# Computed redesign of a nanobody against an ABM domain-containing protein

## Starting design

The target was an ABM domain-containing protein from Comamonadaceae, possibly one domain of a longer chain. The binder was a nanobody of 122 residues. Structures and rankings alike were computed from predicted complexes; nothing was measured in a laboratory. Residues are numbered sequentially along each chain shown, not by an antibody scheme.

Target sequence: MRAVMVRYRVKPEMAAENERLVRAVYAELQAVKPAGLSYQTHKLADGVSFVHVAMYGDGVLESPLPGLTAFKAFTADIKARCDELPVTQELQPIGFFSSLS

Starting binder sequence: QVQLQESGGGLVQAGGSLRLSCAVSGSTDNILSMDWYRQAPGKQRELVASLYSDGNTDYADSVKGRFTITRDNAKNTVYLQMNSLKPEDTAVYYCHAFTLIDDYIPGFRQYWGQGTQVTVSS

Co-folded model of the target and the binder:
């Protein structure tokens, strides 16, 4: 199992647009339902910083994200939206839990 | 991997011109933009100019109309033409590449050159 974190800060005037682009990625993920991906995005309390965490199961050879039309749209101009460019860090998974009831 | 090597910095009088060069080597397939940043003493590093992979450019307001970023694909070299230089343009200028990691795990990577000093005397 592999995991990555991406953190960046957008310009204040681009925060709504960045969120719109991210929400489109999640709409496409809900339609496609790719196997072997756990993905989450959070906006920090400052309203302009975002954190994405992706985790991939052991059988996943390639991420499904780059193939999504909405993900391509999200990444195309990400640099222009940012005051602090995205930094990617590979993570060592040490635990995962999720429950709905 | 991407390697970046700047050249062309130096001392120039106000109103003068200088052209910075950035030689680009290594794997260039996933470059989203090539950029110039600068850092003046006691200041944070700031974006000066960007050249996107589609050919579009963007400039900081402080340099618009004076600076031009271009690329020579045959030489794998990115240039910053700096005209009408002012003392406030004095800084270390850094070549920068912003790339998409496009293999197993998607993400972003930045590459930096060593920097070249530009000094504009009044």
């Amino acid at each position: 199992m592999r995991a990555v974190m991406v953190r960046y800060r957008v310009k204040p005037e681009m925060a709504a647009e960045n969120e719109r682009l991210v929400r489109a990625v999640y709409a496409e993920l809900q339609a496609v339902k790719p196997a072997g991906l756990s993905y989450q995005t959070h906006k920090l309390a400052d309203g302009v910083s975002f954190v994405h965490v992706a985790m991939y199961g052991d059988g996943v050879l390639e991420s499904p994200l780059p193939g999504l039309t909405a993900f391509k749209a999200f990444t195309a101009d990400i640099k222009a939206r940012c005051d602090e460019l995205p930094v990617t860090q590979e993570l060592q998974p040490i635990g995962f839990f999720s429950s709905l009831s | 991997q991407v390697q970046l090597q700047e050249s062309g910095g130096g001392l120039v009088q106000a109103g003068g011109s200088l052209r910075l060069s950035c030689a680009v080597s290594g794997s260039t397939d996933n470059i989203l933009s090539m950029d110039w940043y600068r850092q003046a003493p006691g200041k944070q590093r700031e974006l000066v100019a960007s050249l996107y992979s589609d050919g579009n450019t963007d400039y900081a307001d402080s340099v618009k109309g004076r600076f031009t970023i271009t690329r020579d694909n045959a030489k794998n070299t990115v240039y910053l033409q700096m005209n009408s230089l002012k003392p406030e343009d004095t800084a270390v200028y850094y070549c920068h590449a912003f790339t998409l990691i496009d293999d197993y795990i998607p993400g972003f990577r930045q590459y930096w050159g060593q920097g070249t000093q530009v000094t504009v005397s009044s």

In the starting model, CDR3 supplied most of the interface. Binder F98 lay against target I78, K79, L85 and P86, and binder F108 against V6, T75, I78 and P86, with a backbone hydrogen bond to T88. Between them and the target's R2 strand, binder Y104, I105 and P106 covered R2, V4, Y56, L61, S63, L65, P66 and F71. Binder Q110 touched L85. From CDR1, D35 formed a salt bridge with target K79, which S33 also touched; from CDR2, S50 hydrogen-bonded to K79.

Each candidate below is compared with the parent sequence, meaning the best design up to that point.

## 1. D35E and Q110P

D35E and Q110P versus the parent sequence: predicted worse, so neither swap was kept. Binder D35 had paired with target K79, and Q110 had rested on L85. The new complex was not modelled with confidence, so the replacement contacts cannot be read. Glutamate keeps the negative charge but is longer, and proline is more rigid than glutamine; either change may have disturbed the fit, and the pair cannot be separated.

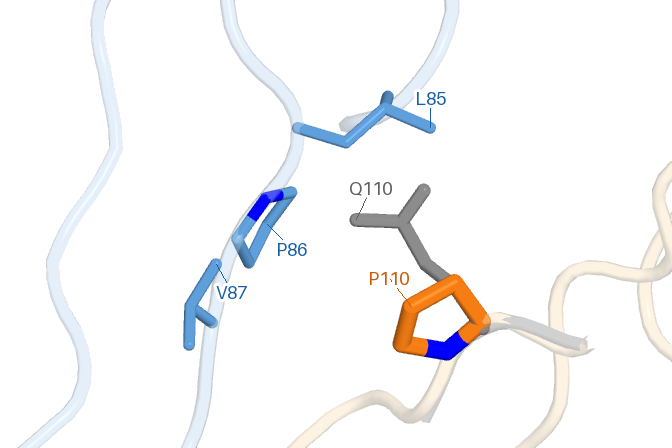
Q110P laid onto the earlier design's pose, with the old side chain in gray, the new one in orange and target residues L85, P86 and V87 in blue. In every panel, a dashed line is a polar contact in that particular model; a bond that most other predictions lack is treated as absent in the text.

## 2. Y104R and Q110E

The binder bearing Y104R and Q110E was predicted to outperform the parent sequence, and both swaps were carried forward. Y104 had packed on target R2 and L61, with a backbone hydrogen bond to S63. R104 instead made a backbone hydrogen bond to R2 and a salt bridge with target E90, a plausible benefit of its positive charge. E110 kept the contact with L85. Elsewhere, binder L32 gained contact with T75 and Y52 with A80, while S50 lost its hydrogen bond to K79.

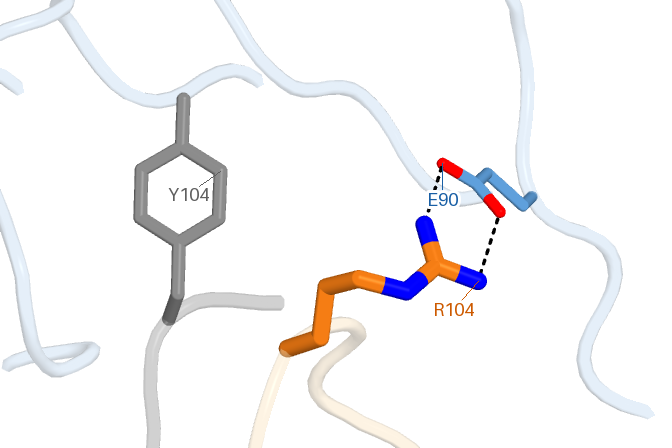
Y104R in the new pose with the old binder laid over it, beside target residue E90.

## 3. S50Q and F108Y

After S50Q and F108Y, the binder was expected to bind much more loosely, and the parent sequence stood. Binder S50 had only grazed target K79, whereas F108 was buried against V6, T75, I78 and P86 and bonded through its backbone to T88. No reliable pose emerged for the double variant. Glutamine is bulkier than serine, and tyrosine adds a polar hydroxyl to a largely greasy contact; either could be at fault.

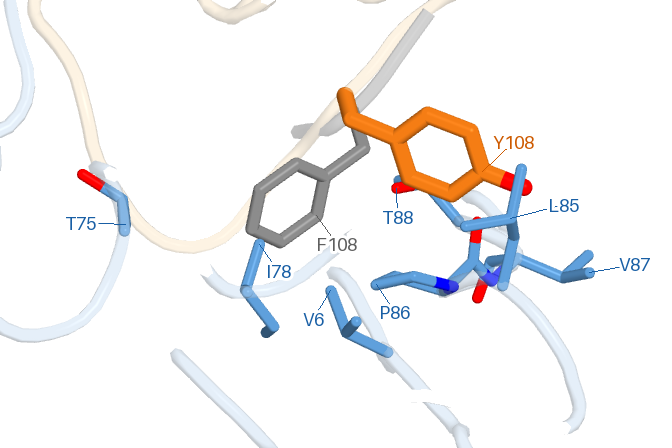
F108Y laid onto the earlier design's pose, with target residues V6, T75, I78, L85, P86, V87 and T88.

## 4. F98Q and L100Q

Following F98Q and L100Q, this binder was predicted to bind the target far more weakly, so both swaps were dropped. In the parent, F98 covered target I78, K79 and P86, and L100 packed on F71. The model gave no trustworthy placement for the glutamines. Replacing two hydrophobic side chains with polar ones probably cost favorable burial, though the share owed to each position is unknown.

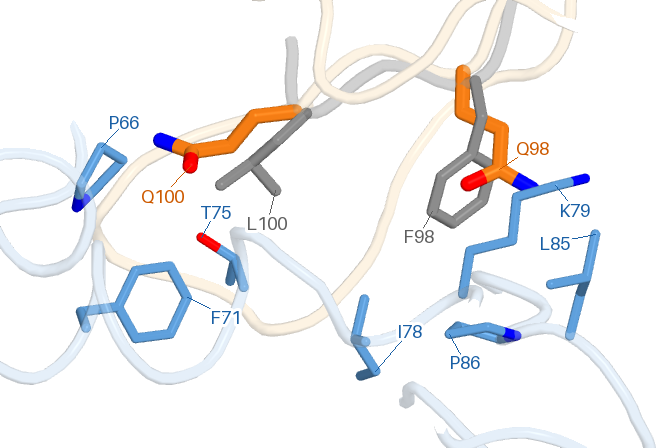
F98Q and L100Q laid onto the earlier design's pose, with target residues P66, F71, T75, I78, K79, L85 and P86.

## 5. F98L, G107A and F108Y

F98L, G107A and F108Y were scored together. Predicted verdict: a large loss, with none carried forward. Binder F98 and F108 both packed on target I78 and P86, while G107 sat lightly near T88. The altered complex was not confidently placed. Three simultaneous changes in one loop may have upset its packing, but nothing here shows which mattered.

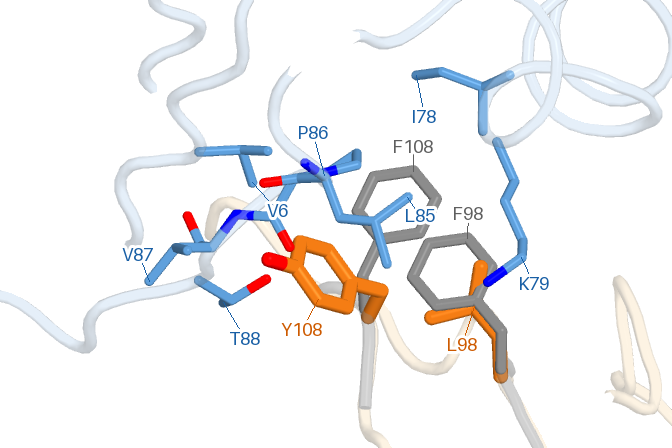
F108Y and F98L laid onto the earlier design's pose, with target residues V6, I78, K79, L85, P86, V87 and T88.

## 6. Y52E

Y52E versus the parent sequence: predicted worse, and the swap was not kept. Binder Y52 had packed on target A80; E52 made only slight contact with D77 and A80. Glutamate gives up the aromatic surface and brings a negative charge near negative D77, a likely reason for the drop. Binder S33 and S50 regained contacts with K79, but L32 lost T75 and L100 lost F71.

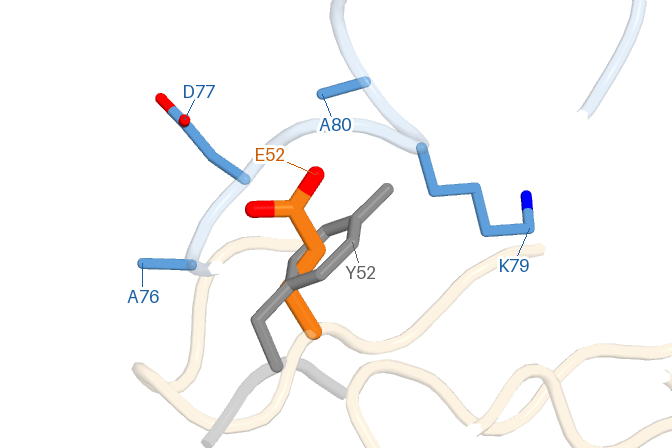
Y52E near target residues A76, D77, K79 and A80.

## 7. S53G and I105T

The binder bearing S53G and I105T was predicted to outperform the parent sequence, and both swaps were carried forward. Position 53 had no steady target contact before or after. I105 had touched target V4 and E90; T105 kept V4 alone. Threonine is smaller and more polar, which seems tolerable at this strand. Binder S50 regained its hydrogen bond to K79, while Y52 lost A80 and L100 lost F71. These mixed contacts do not explain the improvement.

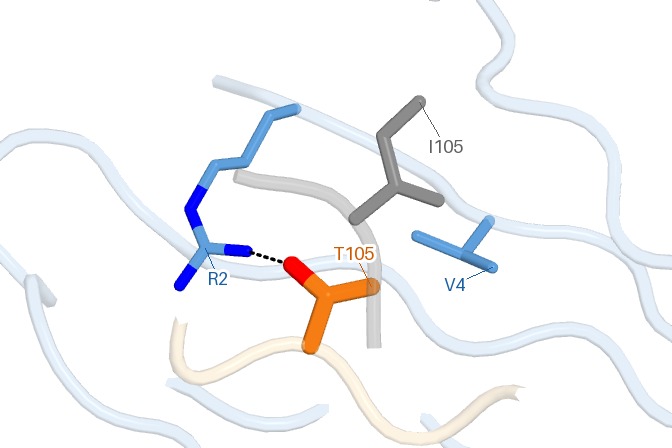
I105T in the new pose with the old binder laid over it, beside target residues R2 and V4.

## 8. D35K and Y52T

After D35K and Y52T, the binder was expected to bind much more loosely, and the parent sequence was retained. Binder D35 held a salt bridge with target K79, and Y52 lightly touched K79 and A80. No dependable pose was obtained for the variant. Lysine at position 35 would set positive charge against positive charge, a likely contributor; the smaller threonine may also have mattered.

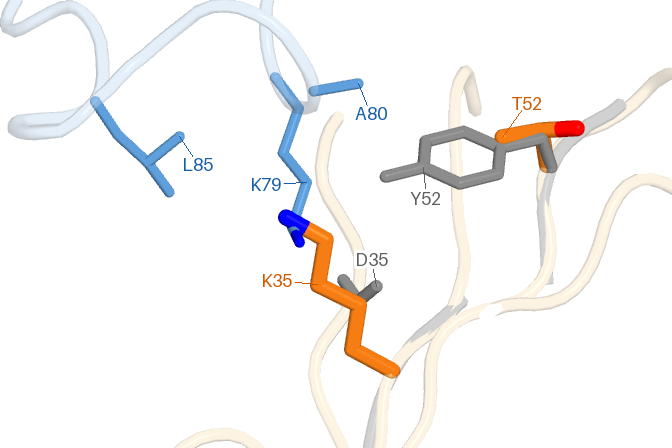
D35K and Y52T laid onto the earlier design's pose, with target residues K79, A80 and L85.

## 9. D103R and F108Y

Following D103R and F108Y, this binder was predicted to bind the target far more weakly, and neither swap was kept. Binder D103 had no steady contact; R103 packed on target E62 and made a backbone hydrogen bond to S63. Y108 kept all the contacts of F108. Binder L100 lost T75, but Y52, R104 and P106 gained contacts. The listed contacts therefore leave the large drop unexplained.

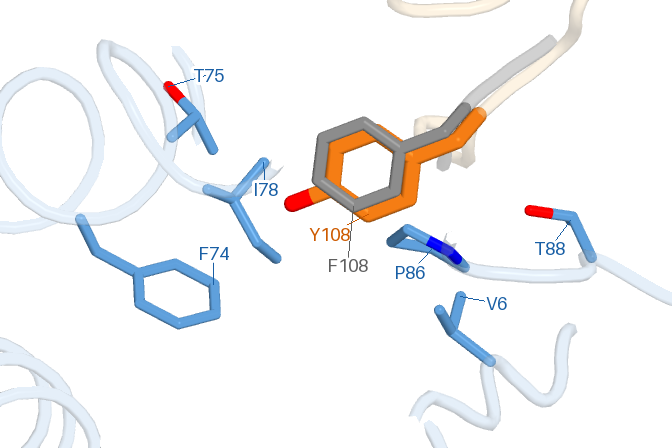
F108Y near target residues V6, F74, T75, I78, P86 and T88.

## 10. D29I and F108Y

D29I and F108Y were scored as a pair. Predicted verdict: a loss, with the parent sequence unchanged. Binder position 29 touched nothing on the target in either form, and Y108 again reproduced the packing and backbone hydrogen bond of F108. Binder P106 gained P66 while L100 lost T75. Contacts alone do not account for the result.

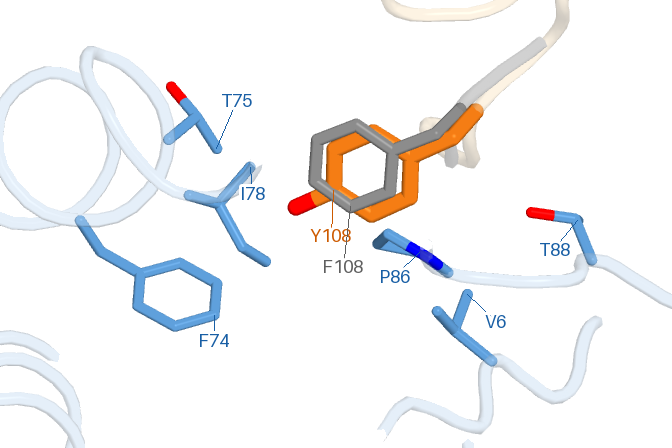
F108Y near target residues V6, F74, T75, I78, P86 and T88.

## 11. D54S, G107A and F108Y

D54S, G107A and F108Y versus the parent sequence: predicted better, and all three were carried forward. Binder S54 now grazed target D77, which D54 had not touched; removing a negative charge near that aspartate may have helped. A107 packed on T88 where G107 had barely reached it. Y108 kept V6, I78, P86 and the backbone bond to T88, but lost T75. The benefit cannot be assigned to a single swap.

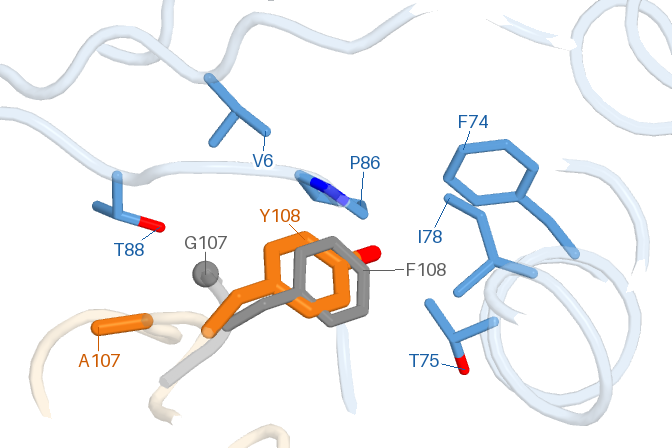
F108Y and G107A near target residues V6, F74, T75, I78, P86 and T88.

## 12. D103E and R104F

The binder bearing D103E and R104F was predicted to underperform the parent sequence, so both swaps were rejected. E103 grazed target L61 instead of S63. F104 kept packing on R2 and the backbone hydrogen bond to S63, but lost the backbone bond to R2 and the contact with L61. Binder T105 also lost a hydrogen bond to R2. Those losses may outweigh relief from the like charges of R104 and R2.

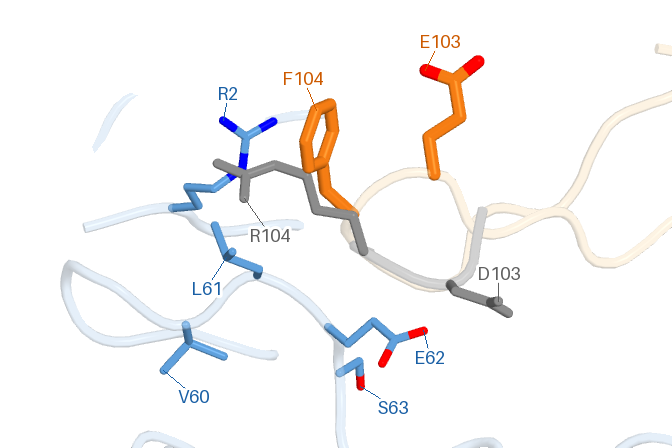
R104F and D103E near target residues R2, V60, L61, E62 and S63.

## 13. D103R

After D103R, the binder was expected to bind more tightly, and the swap was carried forward. Binder D103 had only brushed target S63. R103 packed on E62, formed a salt bridge with it and made a backbone hydrogen bond to S63. Opposite charges at 103 and E62 offer a likely reason. Binder L32 also gained T75, and S54 a hydrogen bond to D77.

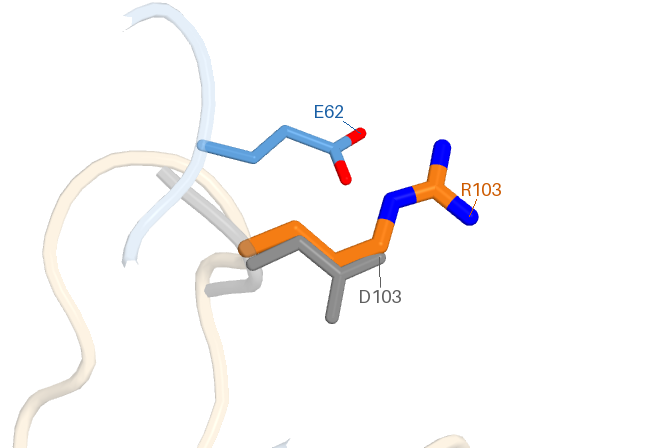
D103R near target residue E62.

## 14. M34L

Following M34L, this binder was predicted to bind the target about as strongly as before, and the parent sequence was kept. Binder position 34 made no steady target contact with either side chain. Both are hydrophobic and similar in size, consistent with the small effect.

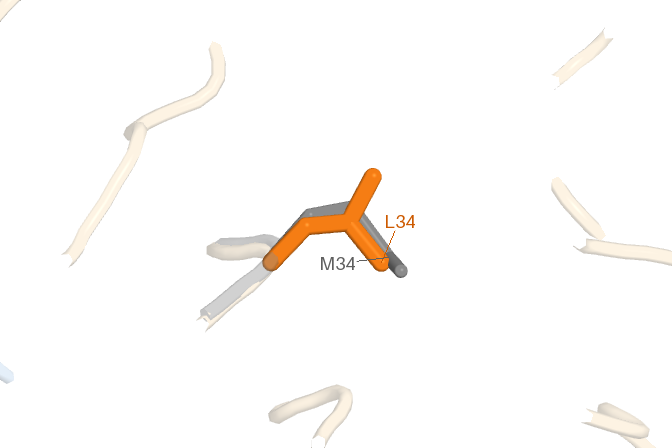
M34L, with no target residue close enough to be drawn.

## 15. N30A and F98L

N30A and F98L were scored together. Predicted verdict: a gain, with both swaps carried forward. Binder position 30 stayed clear of the target. L98 retained F98's contacts with K79 and P86 but gave up L85, so leucine evidently preserved part of the hydrophobic cover. Elsewhere, binder S33 touched K79, and G53 and S54 made backbone hydrogen bonds to A76 and D77. Which swap helped is unresolved.

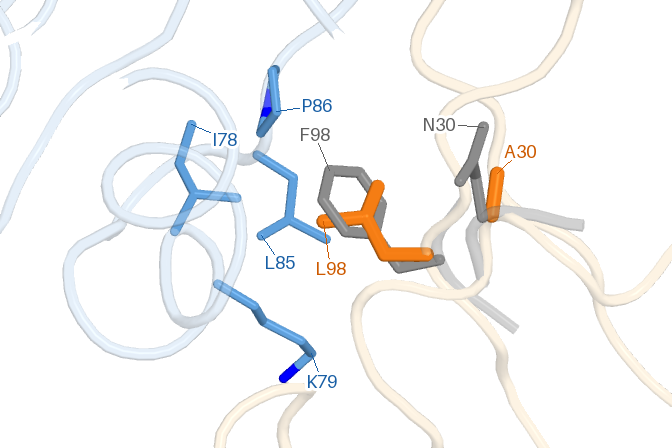
F98L and N30A, with target residues I78, K79, L85 and P86.

## 16. S54G and R103L

S54G and R103L versus the parent sequence: predicted worse, and neither was kept. Binder S54 had hydrogen-bonded to target D77 through both backbone and side chain; G54 merely grazed it. L103 kept R103's packing on E62 and backbone bond to S63, but not its positive charge. Y52 and N56 also lost contacts with D77, and G53 its bond to A76. The weakened grip around D77 probably contributed.

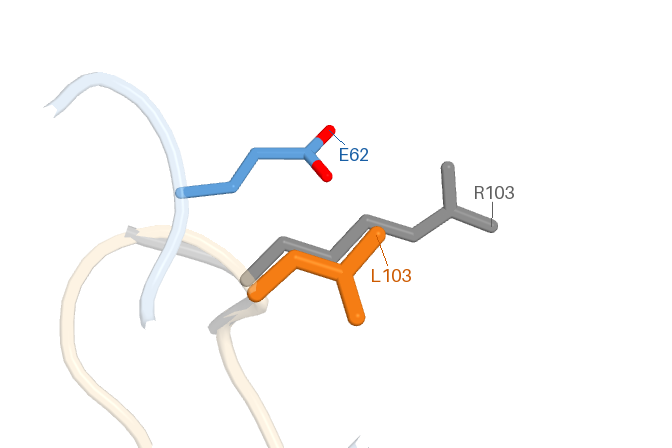
R103L near target residue E62.

## 17. T99V

The binder bearing T99V was predicted to perform like the parent sequence, which was left unchanged. Binder position 99 had no steady target contact before or after. Threonine and valine are similar in size, and the lost polarity had no visible partner on the target.

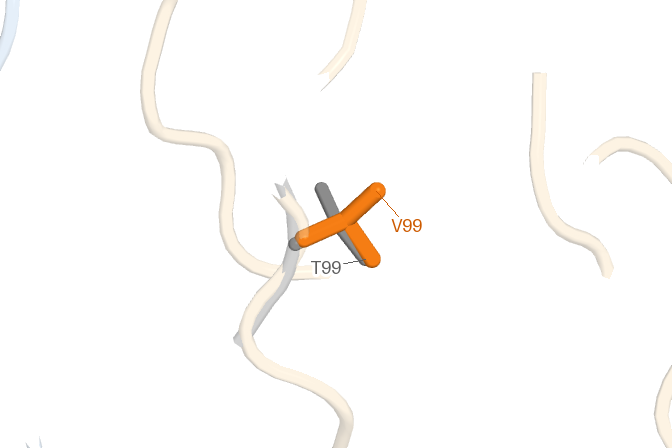
T99V, with no target residue close enough to be drawn.

## 18. L32F

After L32F, the binder was expected to bind much more loosely, and the swap was dropped. Binder L32 had packed on target T75. The phenylalanine variant yielded no confidently placed complex. Its larger aromatic ring may not fit where leucine did.

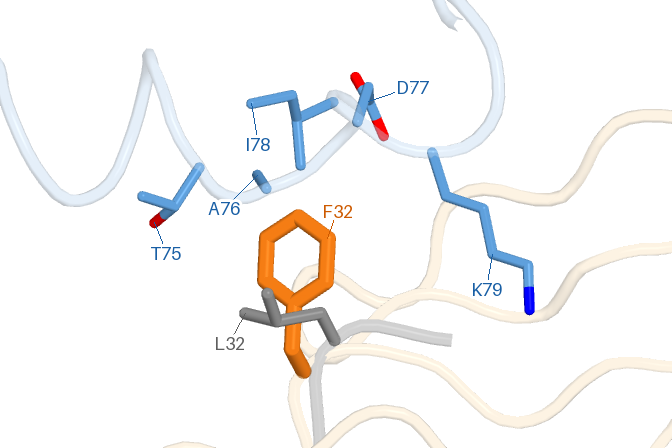
L32F near target residues T75, A76, D77, I78 and K79.

## Overall best design

The best design was therefore the parent sequence left by candidate 15, predicted to be far better than the start. It carried N30A, S53G, D54S, F98L, D103R, Y104R, I105T, G107A, F108Y and Q110E.

Final binder sequence: QVQLQESGGGLVQAGGSLRLSCAVSGSTDAILSMDWYRQAPGKQRELVASLYGSGNTDYADSVKGRFTITRDNAKNTVYLQMNSLKPEDTAVYYCHALTLIDRRTPAYREYWGQGTQVTVSS

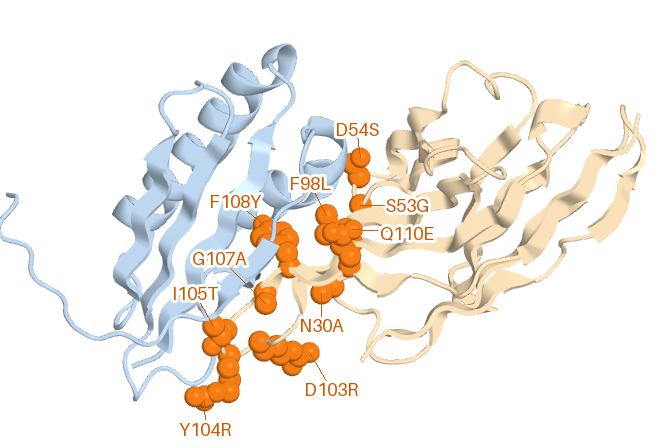
The whole final complex, with the target in pale blue, the binder in pale orange and side chains that differ from the start as orange spheres.

## What this target wants from a binder

The predictions favor a negative side chain at binder position 35, facing target K79. Aspartate was kept throughout; glutamate and lysine appeared only in losing pairs. At position 52 they favor tyrosine over glutamate, which lost when tested alone near D77. Serine at 54 suits D77 through hydrogen bonds, though its arrival and its replacement by glycine both came with other swaps.

In CDR3, hydrophobic side chains at 98 and 100 appear important around I78, K79, P86 and F71. Leucine at 98 lost in one combination and won in another, so it depends on context; glutamine at both positions fared very poorly. Position 108 wants a large aromatic. Tyrosine lost in four combinations and won in one alongside D54S and G107A, so its value also depends on its surroundings.

Arginine at 103 has the clearest support: it won alone beside E62, although it had lost earlier with F108Y. Arginine at 104 is favored less certainly, since both tests there involved a second swap. Small threonine at 105 is acceptable near R2 and V4, and glutamate at 110 keeps contact with L85. Leucine at 32 should stay. The changes to avoid are positive charge facing K79, negative charge near D77, and polar replacements in the hydrophobic CDR3 contacts.